How does a small protein hold on to a surface where greasy side chains lie among charged ones? It has to cover the nonpolar patches without stranding a charge away from water. Here the target is a DUF4180 domain-containing protein from Alphaproteobacteria, and the binder is a 66-residue minibinder.

Target: MIVYNLHGERVAEVGERGAPLDSERDAVELIAEAISSDARFVAIPAERLSQDFFRLSTKKAGEFIQKFVNYRLRLAILGDISTHVQSSEPLAAFVAESNRGKSIWFVRDSHELHARLAPPALASAD

Starting binder: PPPPPSPADAEDRAALEEMRREFGPDFGSGPWQPPVITDEELEILERVFGDPAVVAAYLARLRQPQ

Predicted complex (target, then binder):
């Protein structure tokens, strides 16, 4: 993992190389590493996730969300997921709804993550 | 317009509805509940932290209302 700060939030970013991630055990291991690094946000490259993660009926996404919610950590999926979204209307709805919230975000890269973490107080101060 | 969704879409839609019920709108903005930590999860946490006392302290703080 690489750890960095965005607007005072410590983010733990998972490396792009490794075995596909999709199990509850995988989620807990990432969460444990993030907590040990004092991070409150975990960023995962989309290519690290299994194809099953993007099939909602496999329950893989639900299992990941459950663990991150339980440990009060936020999750960001980084990268181009247009292939998945274009092939599944339920997934497209899930992504759109998730991006309106705070718990799990689907963003293009760490630049977009940085922009989303910008404090609203800076926008209001003007 | 395309034909009705495939059986795979129907299963995914049902899973999406279940997630909406379980996690609330925006998937994690519902009421937070204290986690039930399994023995397997404890093993993983203790292995990564290397100190069970640190894990116990973290979990005690996590279970407090925010």
């Amino acid at each position: 993992m690489i750890v960095y700060n965005l607007h005072g939030e410590r983010v733990a970013e998972v490396g792009e190389r490794g075995a596909p991630l999709d199990s509850e055990r995988d989620a807990v291991e990432l969460i444990a590493e993030a907590i040990s690094s004092d991070a409150r946000f975990v960023a995962i490259p989309a290519e690290r996730l299994s194809q099953d993660f993007f099939r909602l009926s496999t329950k893989k996404a639900g299992e990941f969300i459950q663990k991150f919610v339980n440990y009060r950590l936020r999750l960001a999926i980084l990268g181009d997921i247009s292939t998945h979204v274009q092939s599944s209307e339920p997934l497209a709805a899930f992504v759109a709804e998730s991006n309106r919230g705070k718990s799990i975000w689907f963003v293009r890269d760490s630049h977009e993550l940085h922009a989303r973490l910008a404090p609203p107080a800076l926008a209001s101060a003007d | 317009p395309p034909p009705p969704p495939s059986p795979a879409d129907a299963e995914d839609r049902a899973a999406l509805e279940e997630m909406r019920r379980e996690f609330g709108p925006d998937f994690g903005s519902g009421p937070w509940q204290p986690p039930v930590i399994t023995d397997e999860e404890l093993e993983i946490l203790e292995r990564v932290f290397g100190d069970p006392a640190v894990v116990a302290a973290y979990l005690a703080r996590l279970r407090q209302p925010q």

Every structure and binding effect here is a computational prediction, with no experiment behind it. Each trial modifies the best design so far and is compared with it. Substituted residues are the binder's, and the partners they touch are the target's.

## Trial 1

Q: Loop residue Pro5 has no steady partner. In helix 1, Asp9 grazes Ser87, Ser88 and Pro90, and Arg13 forms a salt bridge with Glu89. After Pro5→Arg + Asp9→Glu + Arg13→Gln, how well does the binder bind?

A: Probably better, and all three are kept. Glu9 hydrogen-bonds to Glu89's backbone despite their like charges, Glu9 and Gln13 rest on Pro90, and Arg5 brushes Glu89. The closer fit may outweigh the lost bridge, though no substitution can be credited alone.

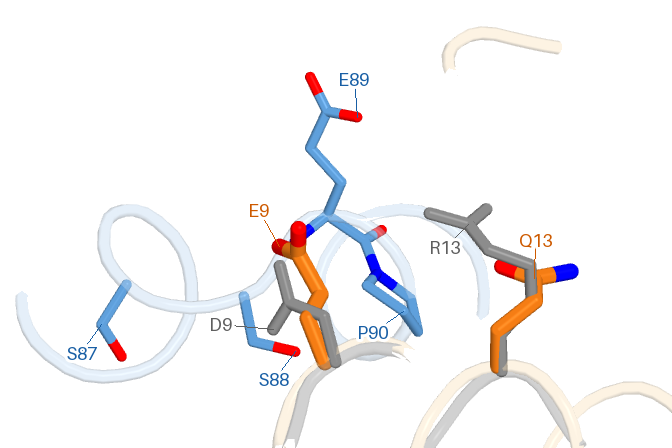
Asp9→Glu and Arg13→Gln beside Ser87, Ser88, Glu89 and Pro90, with old side chains gray, new ones orange and target residues blue. Only one of the repeated predictions is pictured each time, with dashes for its possible hydrogen bonds; the description keeps to bonds found in a majority of the models.

## Trial 2

Q: In helix 1, Met19 touches Phe94, while Phe23 lies against Gly62, Ile65 and Gln66. What is the predicted effect of Met19→Trp + Phe23→Gln?

A: Neutral, so neither is kept. Trp19 covers Gly62, Ile65 and Phe94, and Gln23 hydrogen-bonds to Gln66. One ring may simply take over from the other.

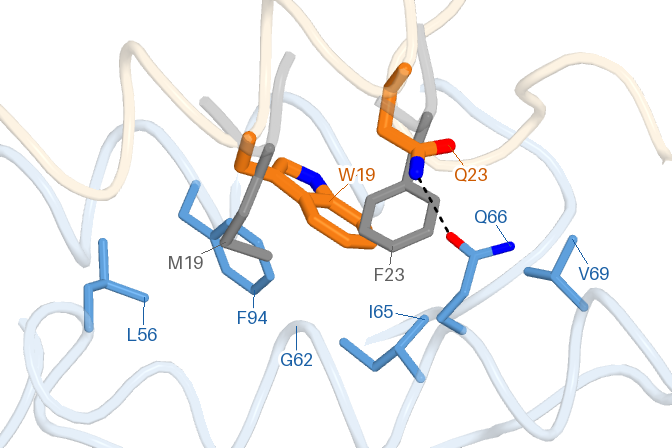
Met19→Trp and Phe23→Gln near Gly62, Ile65, Gln66 and Phe94.

## Trial 3

Q: Leu45, in helix 2, sits against Ala32 and Tyr71. Is Leu45→Arg positive, negative or null for predicted affinity?

A: Negative, most likely, and leucine stays. Arg45 touches and hydrogen-bonds to Tyr71 but leaves Ala32. A charge seems ill suited to this nonpolar patch.

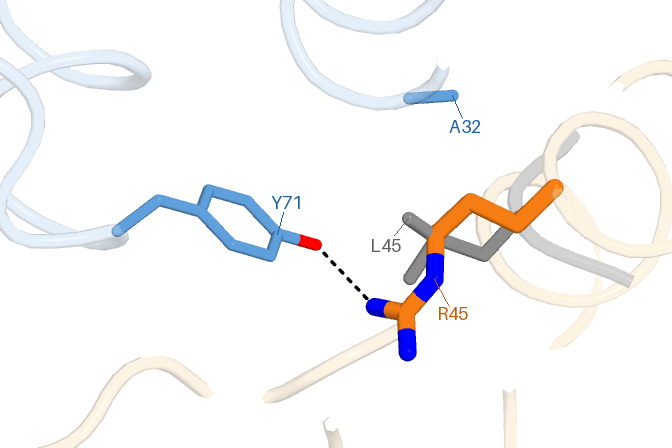
Leu45→Arg with Ala32 and Tyr71.

## Trial 4

Q: Tyr58, in helix 3, leans on Ile35. Is Tyr58→Phe expected to increase affinity?

A: Yes, an increase is expected, and it is carried forward. Phe58 meets both Ile35 and Tyr71. Without a hydroxyl that needs water or a partner, the ring presumably settles better here.

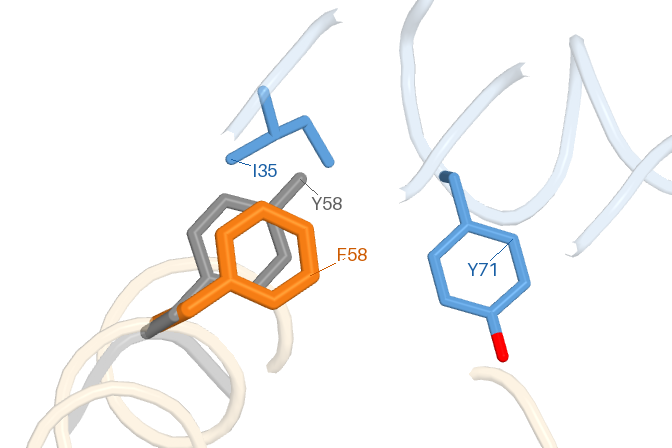
Tyr58→Phe with Ile35 and Tyr71.

## Trial 5

Q: Loop residue Gln64 hydrogen-bonds through its backbone to Arg72. How would you summarise the consequence of Gln64→Ala?

A: Unaltered binding is predicted, so glutamine stays. Ala64 has no steady contact, suggesting that the bond matters little or is offset as the binder's Trp32 engages Val69.

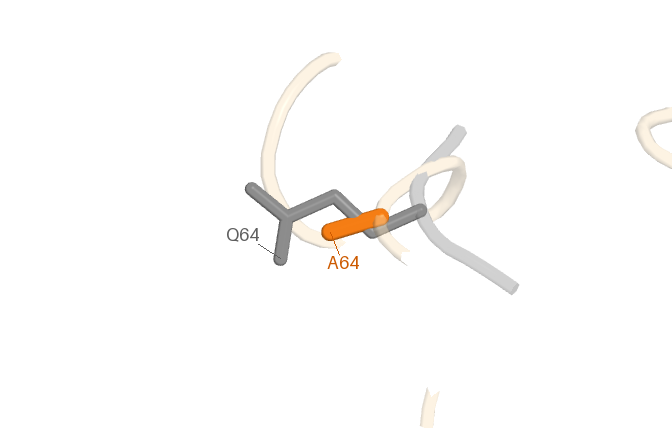
Gln64→Ala, with no target residue close enough to draw.

## Trial 6

Q: Glu11, in helix 1, forms a salt bridge with Arg55. What consequence does Glu11→Met have for binding?

A: None is predicted, and it is set aside. Met11 lies against Ser57 instead. Water may weaken the bridge enough that modest packing can replace it.

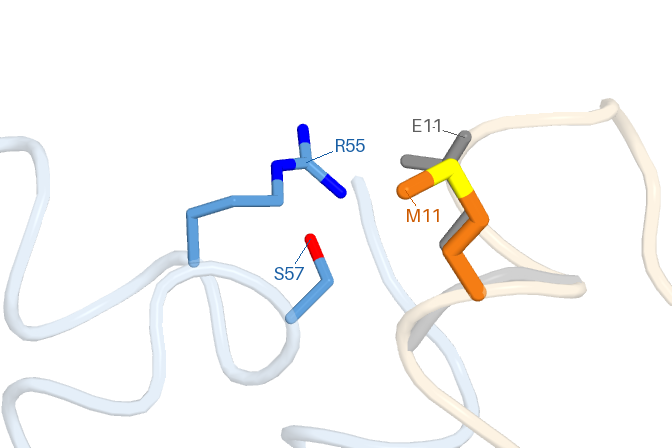
Glu11→Met with Arg55 and Ser57.

## Trial 7

Q: Glu11 still pairs with Arg55, and Gln64's backbone with Arg72. After Glu11→Met + Gln64→Ala together, how well does the binder bind?

A: Probably about as well as before, so neither is adopted. Met11 again meets Ser57, and Ala64 only skims Arg72. The two neutral changes show no sign of cooperating.

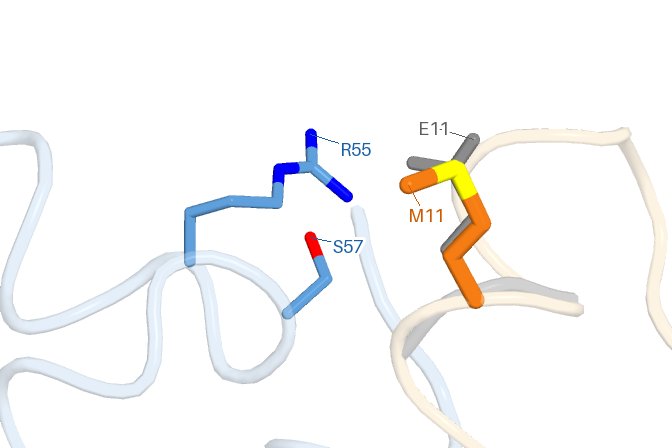
Glu11→Met, from the paired substitutions, near Arg55 and Ser57.

## Trial 8

Q: Phe49, in helix 2, covers Ala32, Ile35 and Ser36. What does Phe49→His do to predicted binding?

A: Harm, so phenylalanine stays. His49 retains Ile35 and Ser36 but loses Ala32. The smaller, more polar ring is probably a poorer cover for these nonpolar side chains.

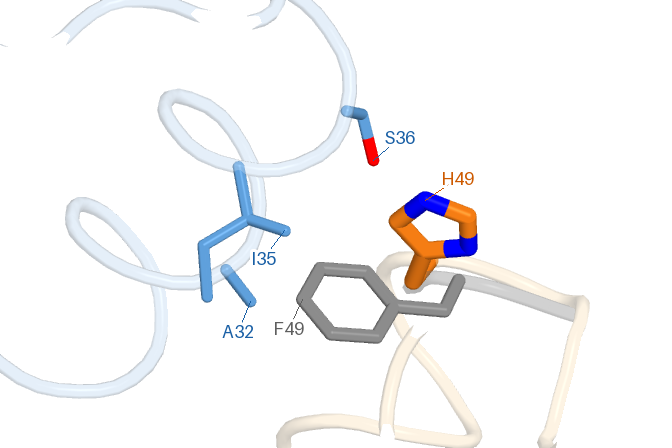
Phe49→His with Ala32, Ile35 and Ser36.

## Trial 9

Q: Phe23 rests on Gly62, Ile65 and Gln66. Would you rate Phe23→Gly positive, negative or null for predicted affinity?

A: Null, most likely, and it is not kept. Gly23 has no steady partner, but the binder's Asp26 gains Lys102 and Ser103. The neighboring loop may compensate by shifting.

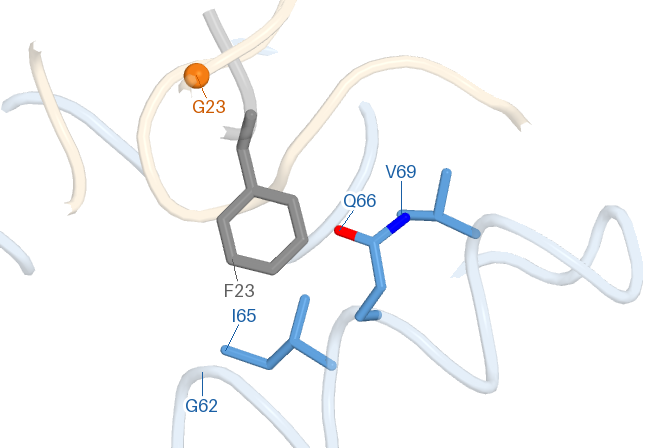
Phe23→Gly near Gly62, Ile65, Gln66 and Val69.

## Trial 10

Q: Phe58 touches Ile35 and Tyr71. Is Phe58→Trp expected to increase affinity?

A: No; a decrease is expected, and Phe58 remains. Trp58 has the same partners, so the contacts do not explain the loss. Perhaps indole is too bulky or, like tyrosine, brings an unwelcome polar group.

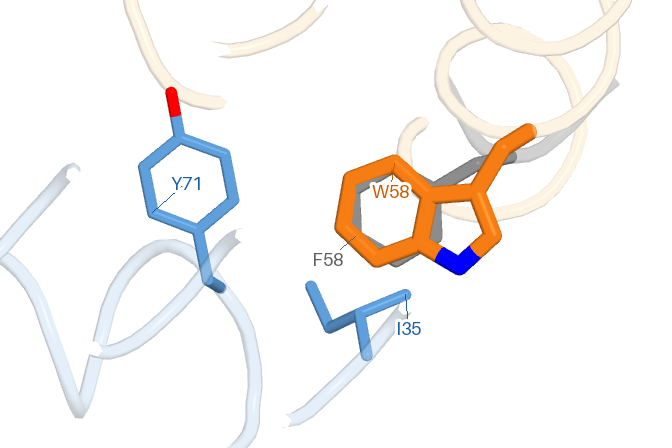
Phe58→Trp with Ile35 and Tyr71.

## Trial 11

Q: Loop residue Phe27 lies against Phe94, Glu97 and Ser98. In brief, what follows from Phe27→Gln?

A: Binding is predicted to be unaltered, and the substitution is dropped. Gln27 makes no steady contact, so the ring apparently contributes less than its packing suggests.

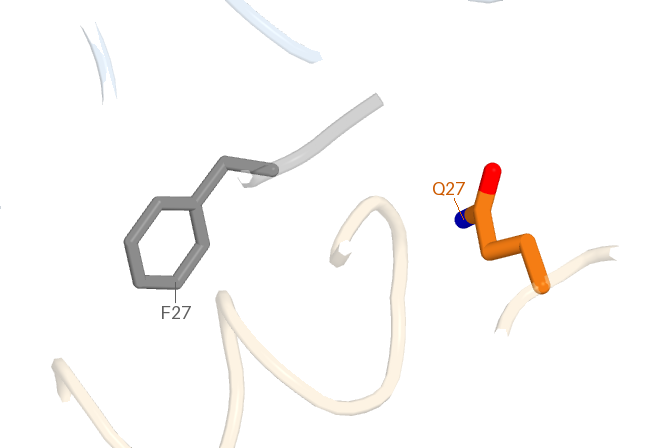
Phe27→Gln, with the old binder laid onto the new pose and no target residue near enough to draw.

## Trial 12

Q: Loop residues Gly30 and Val36 have no steady target partners. What consequence does Gly30→Lys + Val36→Glu have?

A: Predicted binding becomes stronger, and both are kept. Neither new residue makes a steady contact, but the binder's Asp26 gains a salt bridge with Arg100, and its Trp32 bonds to Val69's backbone. The benefit may come indirectly through loop shape, from either substitution or both.

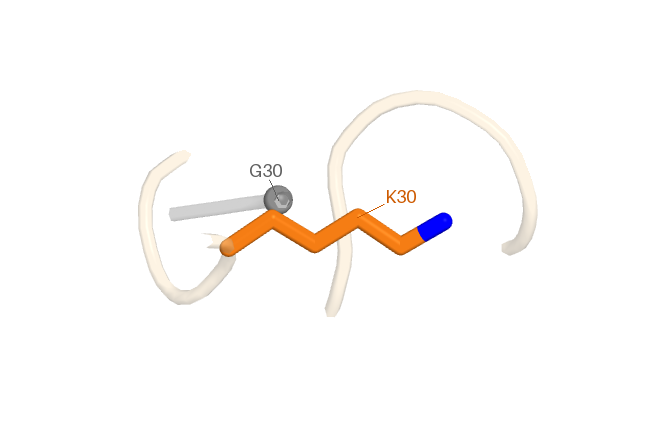
Gly30→Lys, with no target residue within drawing range.

## Trial 13

Q: In the loops, Arg5 grazes Gln86 through Glu89, Pro35 touches Asn70, and Gln64's backbone bonds to Arg72. After Arg5→Leu + Pro35→Lys + Gln64→Tyr, how well does the binder bind?

A: Probably far less well, and all are discarded. Leu5 reaches Pro90, Lys35 keeps Asn70, and Tyr64 has no steady partner. Losing proline's rigidity could matter, but the cause cannot be isolated.

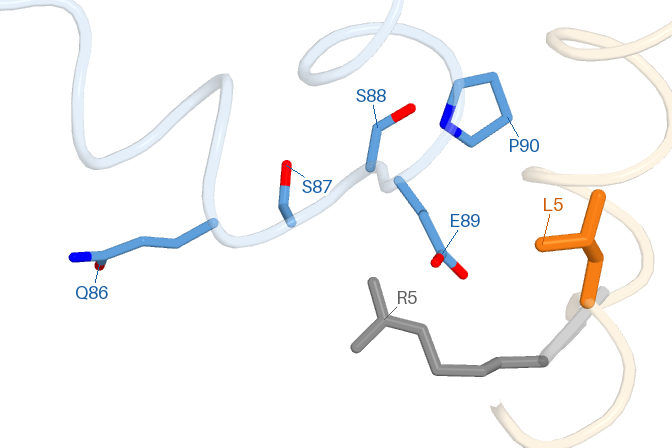
Arg5→Leu beside the target stretch from Gln86 to Pro90.

## Trial 14

Q: Asp26, in the loop, pairs with Arg100, and Leu45 touches Ala32 and Tyr71. In a word or two, what is the predicted effect of Asp26→Arg + Leu45→Val?

A: Strongly negative, so neither is kept. Arg26 bonds through its backbone to Glu97 but puts positive charge beside Arg100. The shorter Val45 loses both partners and merely brushes Val28. Repulsion and lost packing could each contribute.

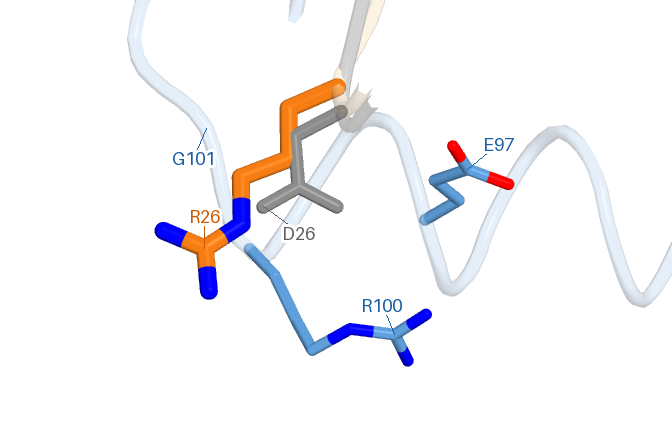
Asp26→Arg with Glu97, Arg100 and Gly101.

## Trial 15

Q: Arg20, in helix 1, forms a salt bridge with Glu97, and Phe58 meets Ile35 and Tyr71. Is Arg20→Gly + Phe58→Tyr positive, negative or null for predicted affinity?

A: Most likely very negative, and both are dropped. Gly20 loses the bridge and may loosen the helix. Tyr58 keeps both partners but restores the hydroxyl disfavored in trial 4, so the two may share responsibility.

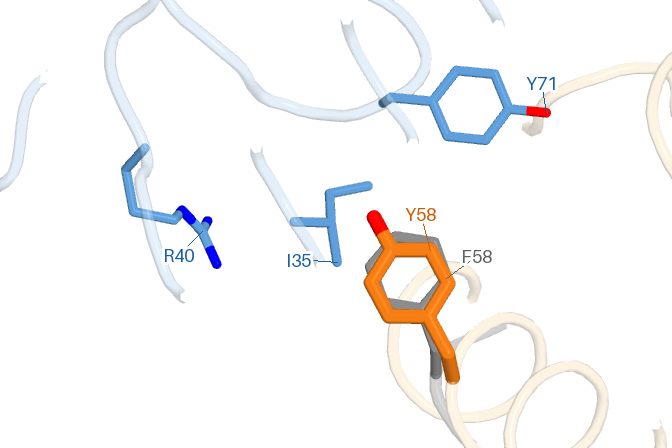
Phe58→Tyr with Ile35, Arg40 and Tyr71.

## Trial 16

Q: Phe27 touches Phe94, Glu97 and Ser98, and its backbone bonds to Ser103. Is Phe27→Pro expected to increase affinity?

A: Yes, an increase is expected, and proline is carried forward. Pro27 nestles against Ile65, Phe94, Ser98 and Ile104, although the binder's Asp26 loses Arg100. Since glutamine made no difference, the gain probably reflects proline's compact, rigid ring rather than removal of phenylalanine.

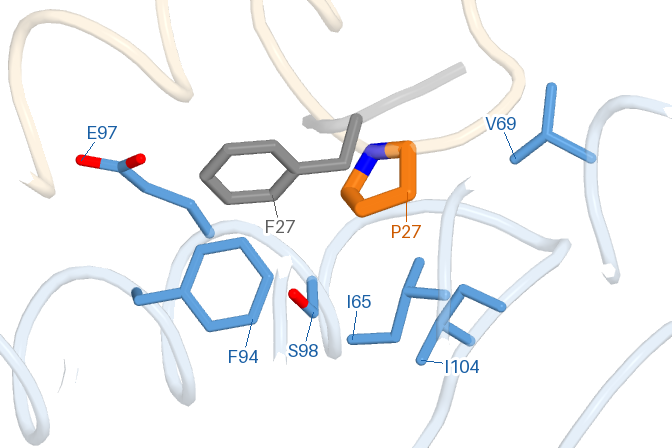
Phe27→Pro among Ile65, Phe94, Ser98 and Ile104.

## Trial 17

Q: Phe23 again lies on Gly62, Ile65 and Gln66. How would you summarise the consequence of Phe23→Ile?

A: Greatly reduced binding is predicted, so Phe23 stays. Ile23 touches Ile65, Gln66, Val69 and Phe94, while the binder's Pro27 loses Ile65 and Phe94. Glycine and glutamine were tolerated before Pro27 arrived, so the trouble may be a branched side chain crowding out the proline.

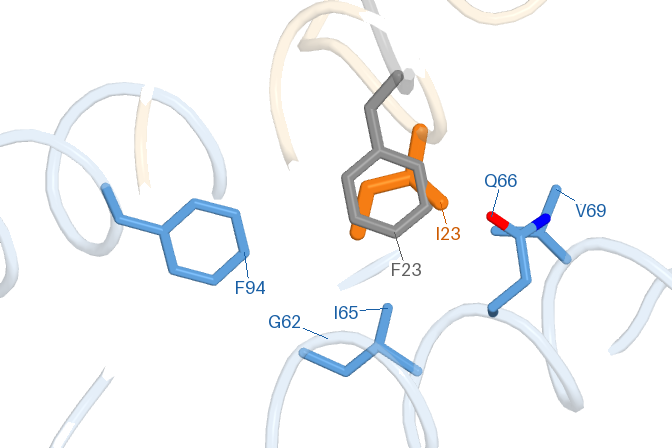
Phe23→Ile among Gly62, Ile65, Gln66, Val69 and Phe94.

## What the target wants

The best design overall comes from trial 16 and carries Pro5→Arg + Asp9→Glu + Arg13→Gln + Phe27→Pro + Gly30→Lys + Val36→Glu + Tyr58→Phe. It is predicted to bind far better than the starting design, with a confidently modelled interface.

Final binder: PPPPRSPAEAEDQAALEEMRREFGPDPGSKPWQPPEITDEELEILERVFGDPAVVAAFLARLRQPQ

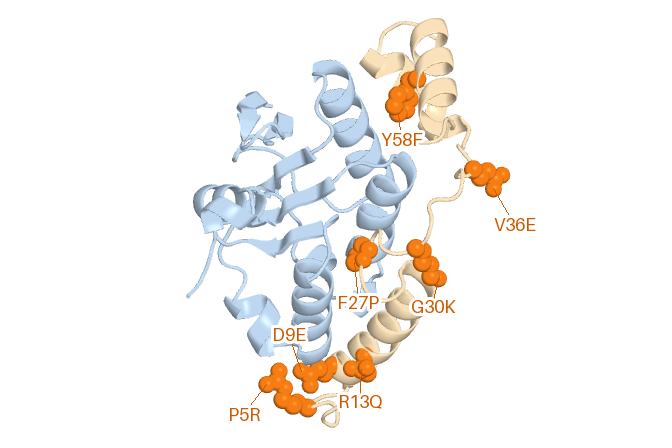
The whole final complex, with the target pale blue, the binder pale orange and side chains that differ from the start as orange spheres.

The predictions favor well-fitted nonpolar side chains over the target's Ala32, Ile35 and Tyr71: leucine at binder position 45 and phenylalanine at 49 and 58. Against the target's Ile65 and Phe94, they favor proline at binder position 27, with Phe23 beside it. Binder positions 11 and 64 tolerate the single substitutions tried.

Polar contacts surround these patches. The binder's Asp12, Glu18, Arg20 and Glu41 pair with the target's Arg55, Lys59, Glu97 and Lys67 respectively, though none is tested alone. The binder's Arg5, Glu9 and Gln13 are favored as a group, as are Lys30 and Glu36, which lack steady target contacts.

In the binder, the predictions argue against charge at 45, histidine at 49, tyrosine or tryptophan at 58, and isoleucine at 23 alongside Pro27. They favor fit over added bulk or a longer list of contacts.